Side-chain requirements for a nanobody against a CHC2 zinc finger domain protein

A binder at this site must cover exposed aromatic and aliphatic side chains while accommodating the charged groups among them. The target is a CHC2 zinc finger domain-containing protein from an uncultured Draconibacterium species, and the site consists mostly of strands and loops. All structures here are computed, and whether a change helps or harms binding is a prediction that no experiment has checked.

Target sequence: MNISEAKQIPIESYLSRIGINPDRRDNQKHWLWYCSPIRGEKTPSFKVDQRLNLWYDHGAGTGGSILDLVIAMNDTDITGAVKILSGENISRR

Starting nanobody: QVQLVETGGGLVQPGGSLRLSCTASGFTGDIFVMTWYRQAPGKQRELVAVIFANGSSINYTDSVRGRFTISRDNTKNMVYLQMNSLKPEDTAVYYCNVDSDDSWGQGTQVTVSS

In silico complex, binder last:
């Protein structure tokens, strides 16, 4: 799997695969709200734009693609993130 | 109701520059992401550039990388597209969008021709 292919993986699909589900979906249906998967919080402040396949963590003031999310969640680099998304055997984080 | 007004288009020679502007109004809450799209005759609307509320994580499509620069003014809810080294292939109607809303403006025509 290359970087271009990895970017096509929906953020919701990845988070669901690892047991993380949204707290709510807004009325426009293309926004999902989560408790941040990159930091501890009890109030959802992490948004996923399903149309753009981008996320933004309002509590952290940062956002990005699915690759940026996997890098942040797993303390890895771009190569490690692609391997995680492809399901290849890599050190767990 | 979200309203989007694009301006700054025009006729320009290859190698020239234009700066597009978009004003967004009628939205509720903070705008998290702003985008530019374009639609050439007979083609589907395509993503050109993305900018986040914090001004970071800017993504450009490969066809415009290094030539177009997106920026935003959060105090005025405006987004800009600086287009340099324009090519005939950049000829299109350019549209802005905020937070992937279903509302669209009329767009602004950019024509690059000898």
């Amino acid at each position: 799997m290359n970087i271009s292919e990895a970017k096509q993986i929906p953020i919701e699909s990845y988070l669901s695969r690892i047991g993380i589900n949204p707290d709510r979906r807004d009325n426009q249906k293309h926004w999902l709200w989560y408790c941040s998967p990159i930091r501890g919080e009890k109030t959802p402040s992490f948004k996923v734009d399903q149309r753009l396949n981008l996320w933004y963590d309002h509590g952290a003031g940062t956002g990005g693609s699915i690759l940026d999310l996997v890098i942040a969640m797993n303390d890895t680099d771009i190569t490690g993130a692609v391997k995680i998304l492809s399901g290849e055997n890599i050190s767990r984080r | 109701q979200v309203q989007l007004v694009e301006t700054g288009g025009g006729l320009v020679q290859p190698g020239g520059s234009l700066r597009l502007s978009c004003t967004a109004s009628g939205f509720t809450g903070d705008i998290f992401v702003m985008t530019w799209y374009r639609q050439a005759p007979g083609k589907q609307r395509e993503l050109v550039a993305v900018i986040f509320a914090n001004g970071s994580s800017i993504n450009y499509t490969d066809s415009v990388r290094g030539r177009f620069t997106i920026s935003r003014d959060n105090t005025k809810n405006m987004v800009y597209l600086q287009m340099n080294s324009l090519k005939p292939e950049d000829t299109a109607v350019y549209y802005c969008n905020v937070d992937s809303d279903d509302s669209w403006g009329q767009g602004t025509q950019v024509t690059v021709s000898s």

Residues are numbered sequentially along each chain, not by an antibody scheme. At the start, binder F32 in CDR1 rests against target W31 and Y56, while binder V33 and T35 meet target L52. In CDR2, F52 covers target L54, Y56, G63 and G64. CDR3 makes polar contacts with target D49 and R51. Each design modifies the running best, initially this nanobody, and is compared with it.

V33M performs about the same in silico. The longer methionine contacts target L54 instead of L52, binder T35 also leaves target L52, and binder N54 settles against target G61. One nonpolar contact appears to replace another, and valine is retained.

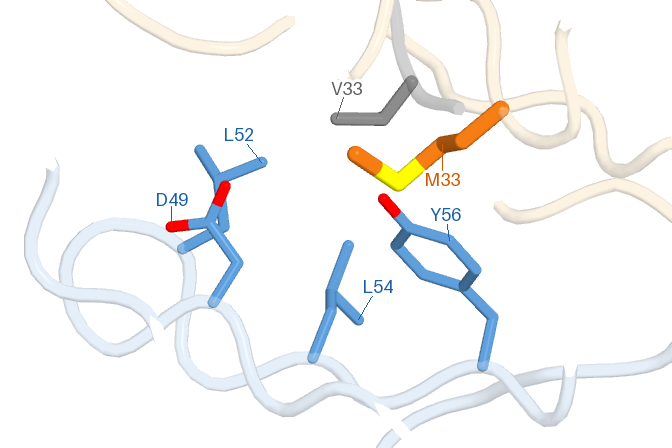
V33M near target L52 and L54, with the old side chain gray, the new one orange and target residues blue. Only one of the repeated predictions is pictured each time, with dashes for its possible hydrogen bonds; the text goes by what most predictions agree on, which may be fewer bonds.

N59A/D101N gives a large predicted loss. Binder N59 in CDR2 has no stable contact, D101 in CDR3 only grazes target R51, and the variant cannot be placed reliably on the target. Removing a negative charge near arginine may matter, but these sparse contacts do not explain the result.

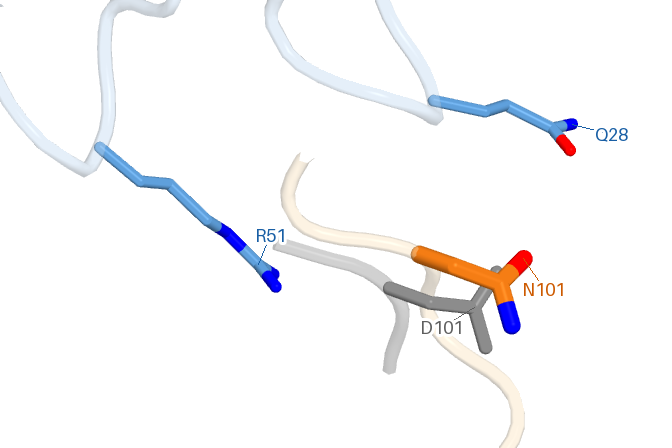
D101N beside target Q28 and R51.

T35H underperforms in silico by a wide margin. The binder's threonine lies against target L52, whereas the histidine variant has no dependable binding geometry. A larger, polar ring probably fits poorly in the space beside that leucine.

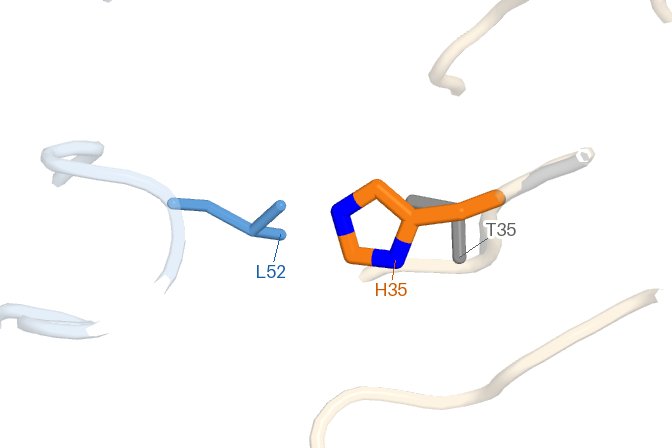
T35H laid onto the earlier design's pose, near target L52.

F32Y/V33I outperforms the starting design in silico and becomes the running best. Binder residue 32 keeps target Y56 but exchanges W31 for K47 and H58, polar neighbors that plausibly suit a hydroxyl-bearing ring. Isoleucine 33 takes over target W31 in place of valine's contact with L52, and binder A53 and N54 now lie against target Y56. The two changes seem complementary, although their contributions are not separated.

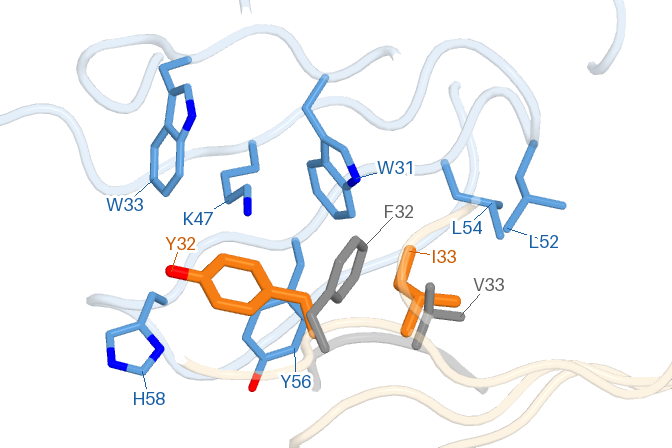
F32Y/V33I among target W31, K47, L52, Y56 and H58.

For S100Y, the predicted loss is large. This CDR3 serine hydrogen-bonds to target D49 and lies against R51, to which its backbone also bonds. With tyrosine, no reliable complex emerges. Both residues carry a hydroxyl, but tyrosine holds it much farther from the backbone, probably too far for this compact network.

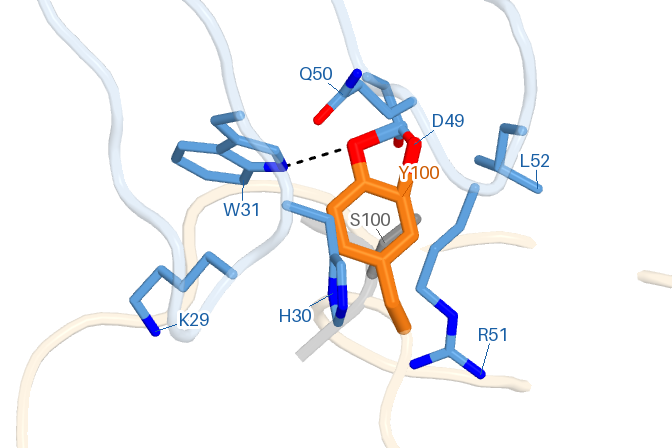
S100Y near target W31, D49 and R51.

T35F/N54R also brings a large predicted loss, with no well-defined complex. Binder T35 borders target L52, and N54 hydrogen-bonds to the backbone of target G61 and, through its own backbone, to Y56. Phenylalanine could crowd the first site, and arginine could overreach the second.

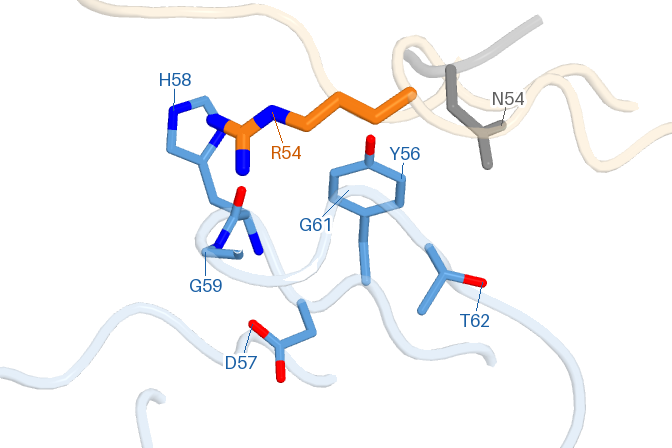
N54R laid onto the earlier design's pose, near target Y56, H58 and G61.

A53L/D102G falls far below the running best in silico, and its placement is uncertain. Binder A53 sits against target Y56, where leucine may lack room. Glycine removes the salt bridge from binder D102 to target R51 and may loosen CDR3. Either change could account for the result.

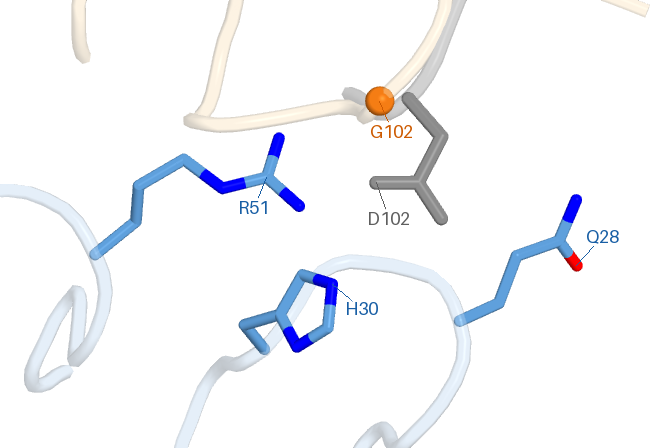
D102G laid onto the earlier design's pose, near target Q28, H30 and R51.

F27W/F52W underperforms heavily in silico and yields no trustworthy arrangement. Binder F27 in CDR1 makes no lasting target contact, while F52 lies across target L54, Y56, G63 and G64. Glycines leave the backbone exposed and offer little recess for an indole, although an effect of W27 on the nanobody's own loop is also possible.

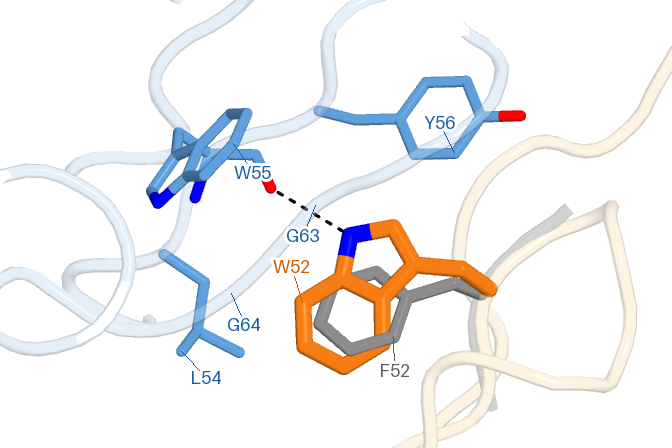
F52W against target L54, Y56, G63 and G64.

With F52T/N54W, the outcome is a large predicted loss, and the binder finds no settled position. Threonine offers much less nonpolar surface than F52 to target L54 and Y56. Tryptophan replaces the small amide at binder position 54 beside the target G61 backbone. Lost coverage and added bulk may both contribute.

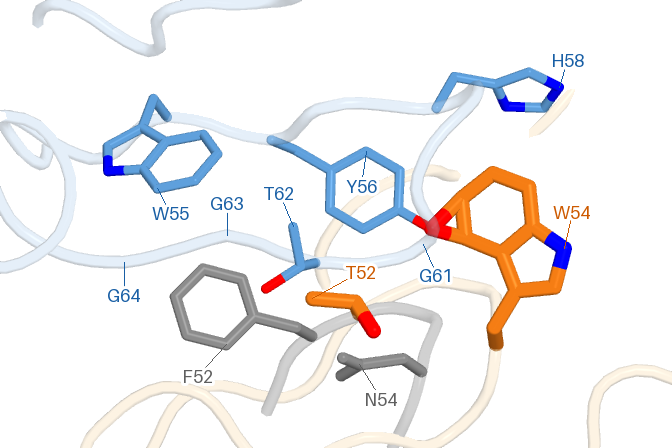
F52T/N54W near target Y56, G61, G63 and G64.

Y32F/F52W markedly underperforms in silico, again without a reliable complex. The binder loses the hydroxyl of the ring next to target K47 and H58, and its ring over target G63 and G64 grows. Because the starting design accommodates F32 and both W52 designs fare badly, tryptophan is the likelier cause, although it is never tested alone.

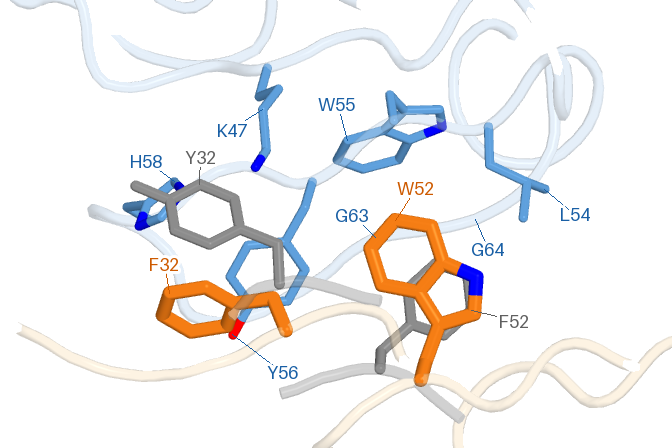
Y32F/F52W near target K47, Y56, H58 and G63.

F52L/S56R produces a predicted gain and is carried forward. Leucine keeps target Y56 and G63 but gives up L54 and G64. Binder S56 has no steady partner, whereas arginine hydrogen-bonds to the target G63 backbone and forms a salt bridge with the helical D68. Elsewhere, binder I33 gains target D49, and binder D101 loses a salt bridge with target K29. Arginine's reach and charge offer a plausible explanation, and the smaller leucine may help it fit.

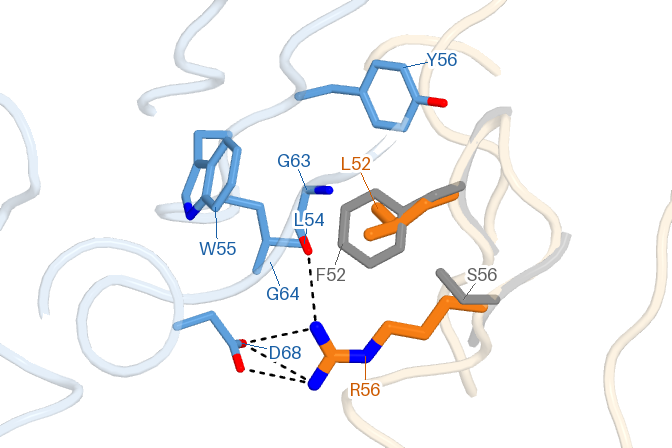
F52L/S56R near target Y56, G63, G64 and D68.

N54Q/D102Y results in a large predicted loss and no dependable model of the complex. Glutamine preserves the amide of binder N54 but extends it by one carbon, which may misalign the bond to target G61. Tyrosine cannot reproduce the salt bridge between binder D102 and target R51.

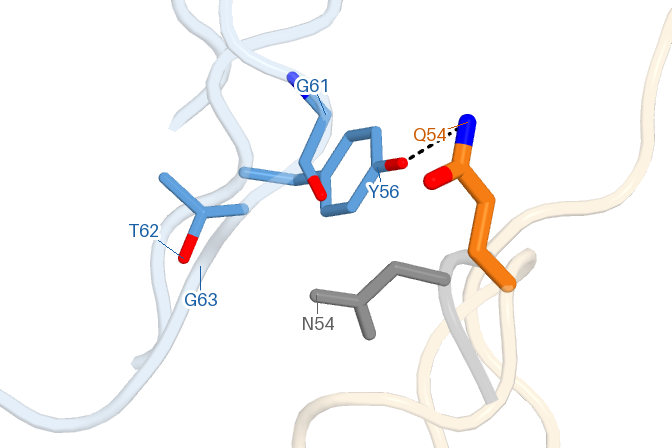
N54Q beside target Y56, G61, T62 and G63.

Y32W/L52F underperforms the running best in silico. Tryptophan keeps target K47, Y56 and H58 but loses tyrosine's contact with W33, while phenylalanine regains target L54 and G64. Binder I33 picks up target L52 and the bridge from binder D101 to target K29 returns, but binder I58 leaves target L54. Larger rings bring no net benefit, possibly because they displace neighboring side chains.

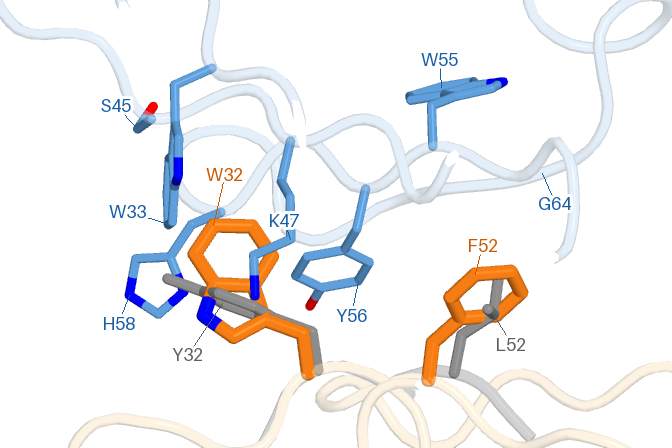
Y32W/L52F near target W33, K47, Y56, H58 and G64.

The predicted loss for L52F/A53S is large. Phenylalanine again adds target L54 and G64, and serine replaces alanine's nonpolar contact with target Y56 by a hydrogen bond. Binder I33 and L47 gain target L52, and the bridge to target K29 returns. However, binder I33, N54 and I58 lose their close fit to target D49, Y56 and L54, respectively. The new hydrogen bond may not repay the burial of a hydroxyl, but the shared L52F change prevents a firm attribution.

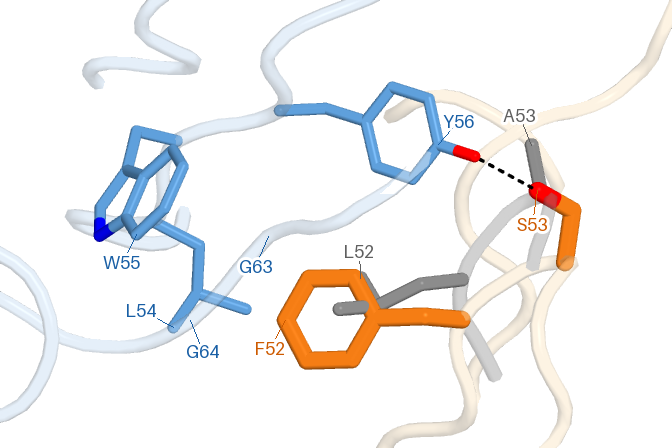
L52F/A53S against target L54, Y56, G63 and G64.

N54M/S100N substantially underperforms in silico, leaving the binding mode unresolved. Methionine lacks the amide that binder N54 presents to target G61. Asparagine remains polar but is larger than binder S100, and may not match its hydrogen-bond geometry at target D49 and R51.

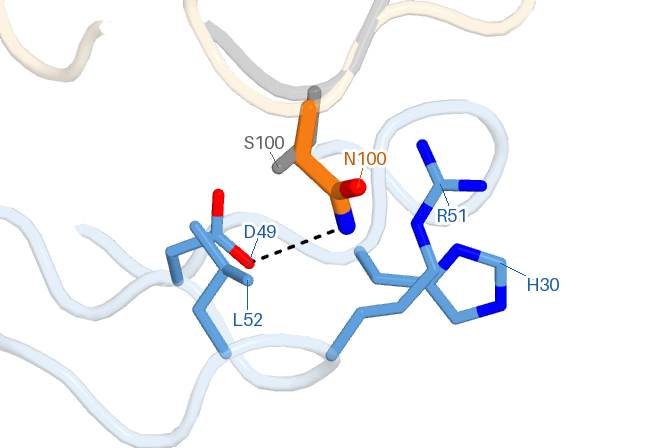
S100N near target H30, D49, R51 and L52.

R56P/N59G incurs a large predicted loss, with no reliable placement. Proline removes the binder arginine's bonds to target G63 and D68 and restricts the backbone. Binder N59 only brushes target L54, but glycine there adds flexibility. Since the earlier S56 designs form a complex without those bonds, distortion of CDR2 may contribute.

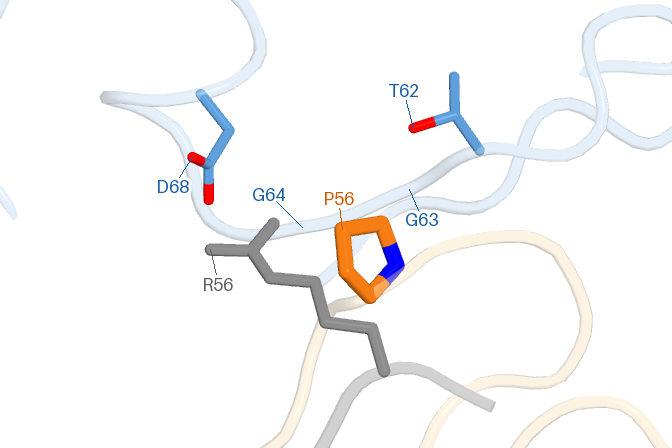
R56P laid onto the earlier design's pose, near target G63 and D68.

D99Y/D101N underperforms severely in silico and gives no clear complex. Binder D99 rests on target W31 and bonds to it through the backbone, a fit that tyrosine could crowd. D101 makes only marginal contact with target R51. Together, the changes strip two negative charges from CDR3, which faces a region rich in basic residues.

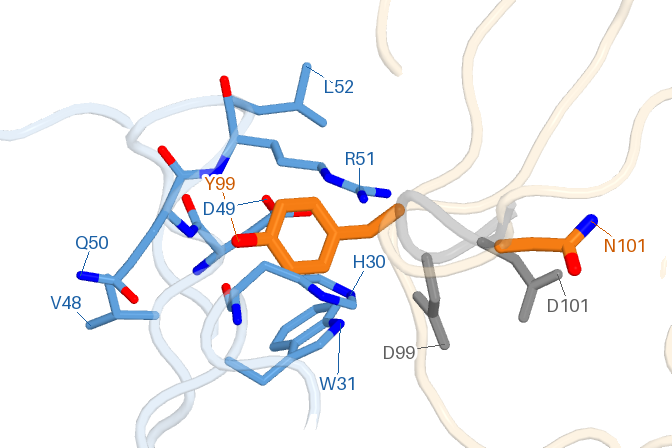
D99Y/D101N near target W31, D49 and R51.

For A53V/N54M, the model indicates a large predicted loss and cannot position the binder reliably. Valine adds a branch where binder A53 meets target Y56, and methionine again removes the amide facing target G61. The result is consistent with a closely fitted CDR2 turn.

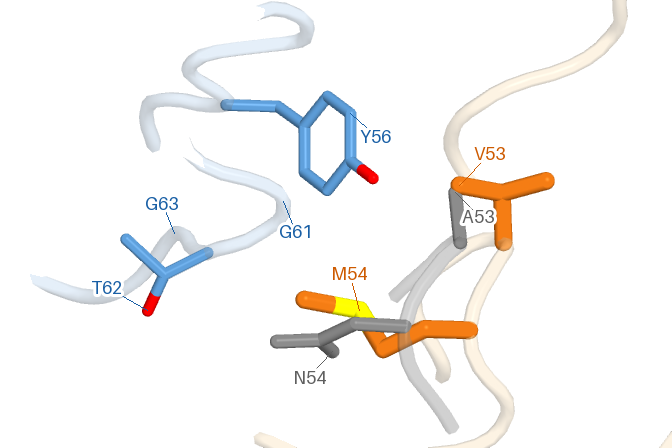
A53V/N54M near target Y56, G61, T62 and G63.

Y32S outperforms the running best in silico and is retained. Tyrosine lies against target W33, K47, Y56 and H58. Serine gives up W33, contacts W31 and Y56, and hydrogen-bonds to K47 and H58, while binder D101 recovers its salt bridge with target K29. This single change shows that the position needs no ring, and suggests that a short hydroxyl side chain serves these polar partners better.

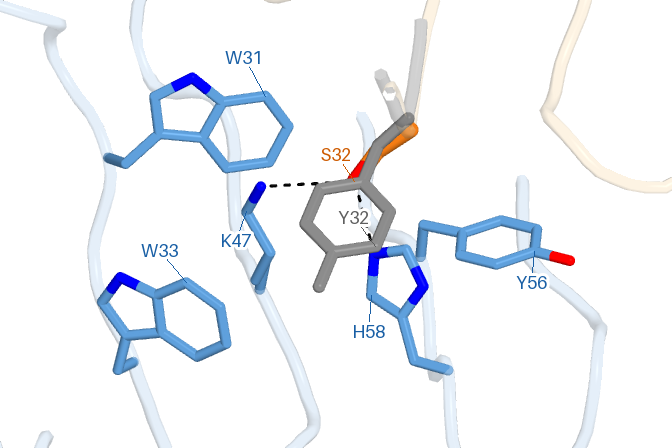
Y32S among target W31, W33, K47, Y56 and H58.

The best design overall carries F32S/V33I/F52L/S56R. It shows a large predicted gain over the start, and its interface is modelled with confidence.

Final nanobody: QVQLVETGGGLVQPGGSLRLSCTASGFTGDISIMTWYRQAPGKQRELVAVILANGRSINYTDSVRGRFTISRDNTKNMVYLQMNSLKPEDTAVYYCNVDSDDSWGQGTQVTVSS

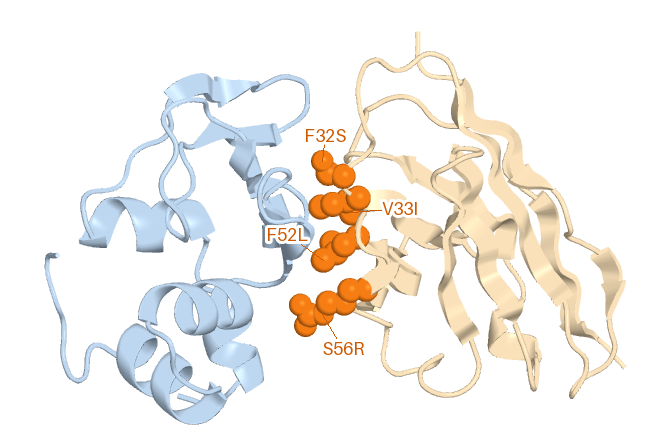
The final complex, with the target pale blue, the binder pale orange and side chains that differ from the start as orange spheres.

The predictions favor a binder that covers target W31, L54 and Y56 with modest side chains and surrounds them with polar bonds. In CDR1, they favor serine at 32 for target K47 and H58, isoleucine at 33 for target W31 and L54, and a small residue at 35. In CDR2, they favor L52 and A53 against target Y56, N54 at the target G61 backbone, R56 reaching target G63 and D68, and I58 on target L54. CDR3 is best left compact and acidic, with S100 bonding to target D49 and R51, and D99, D101 and D102 pairing with target K47, K29 and R51, respectively.

The predictions disfavor rings at binder positions 35 and 100, tryptophan at 52, replacement of A53 or N54, proline at 56 and loss of CDR3 charge. Only the penalties for T35H and S100Y are isolated, so the remaining cautions, which rest on paired changes, are less certain.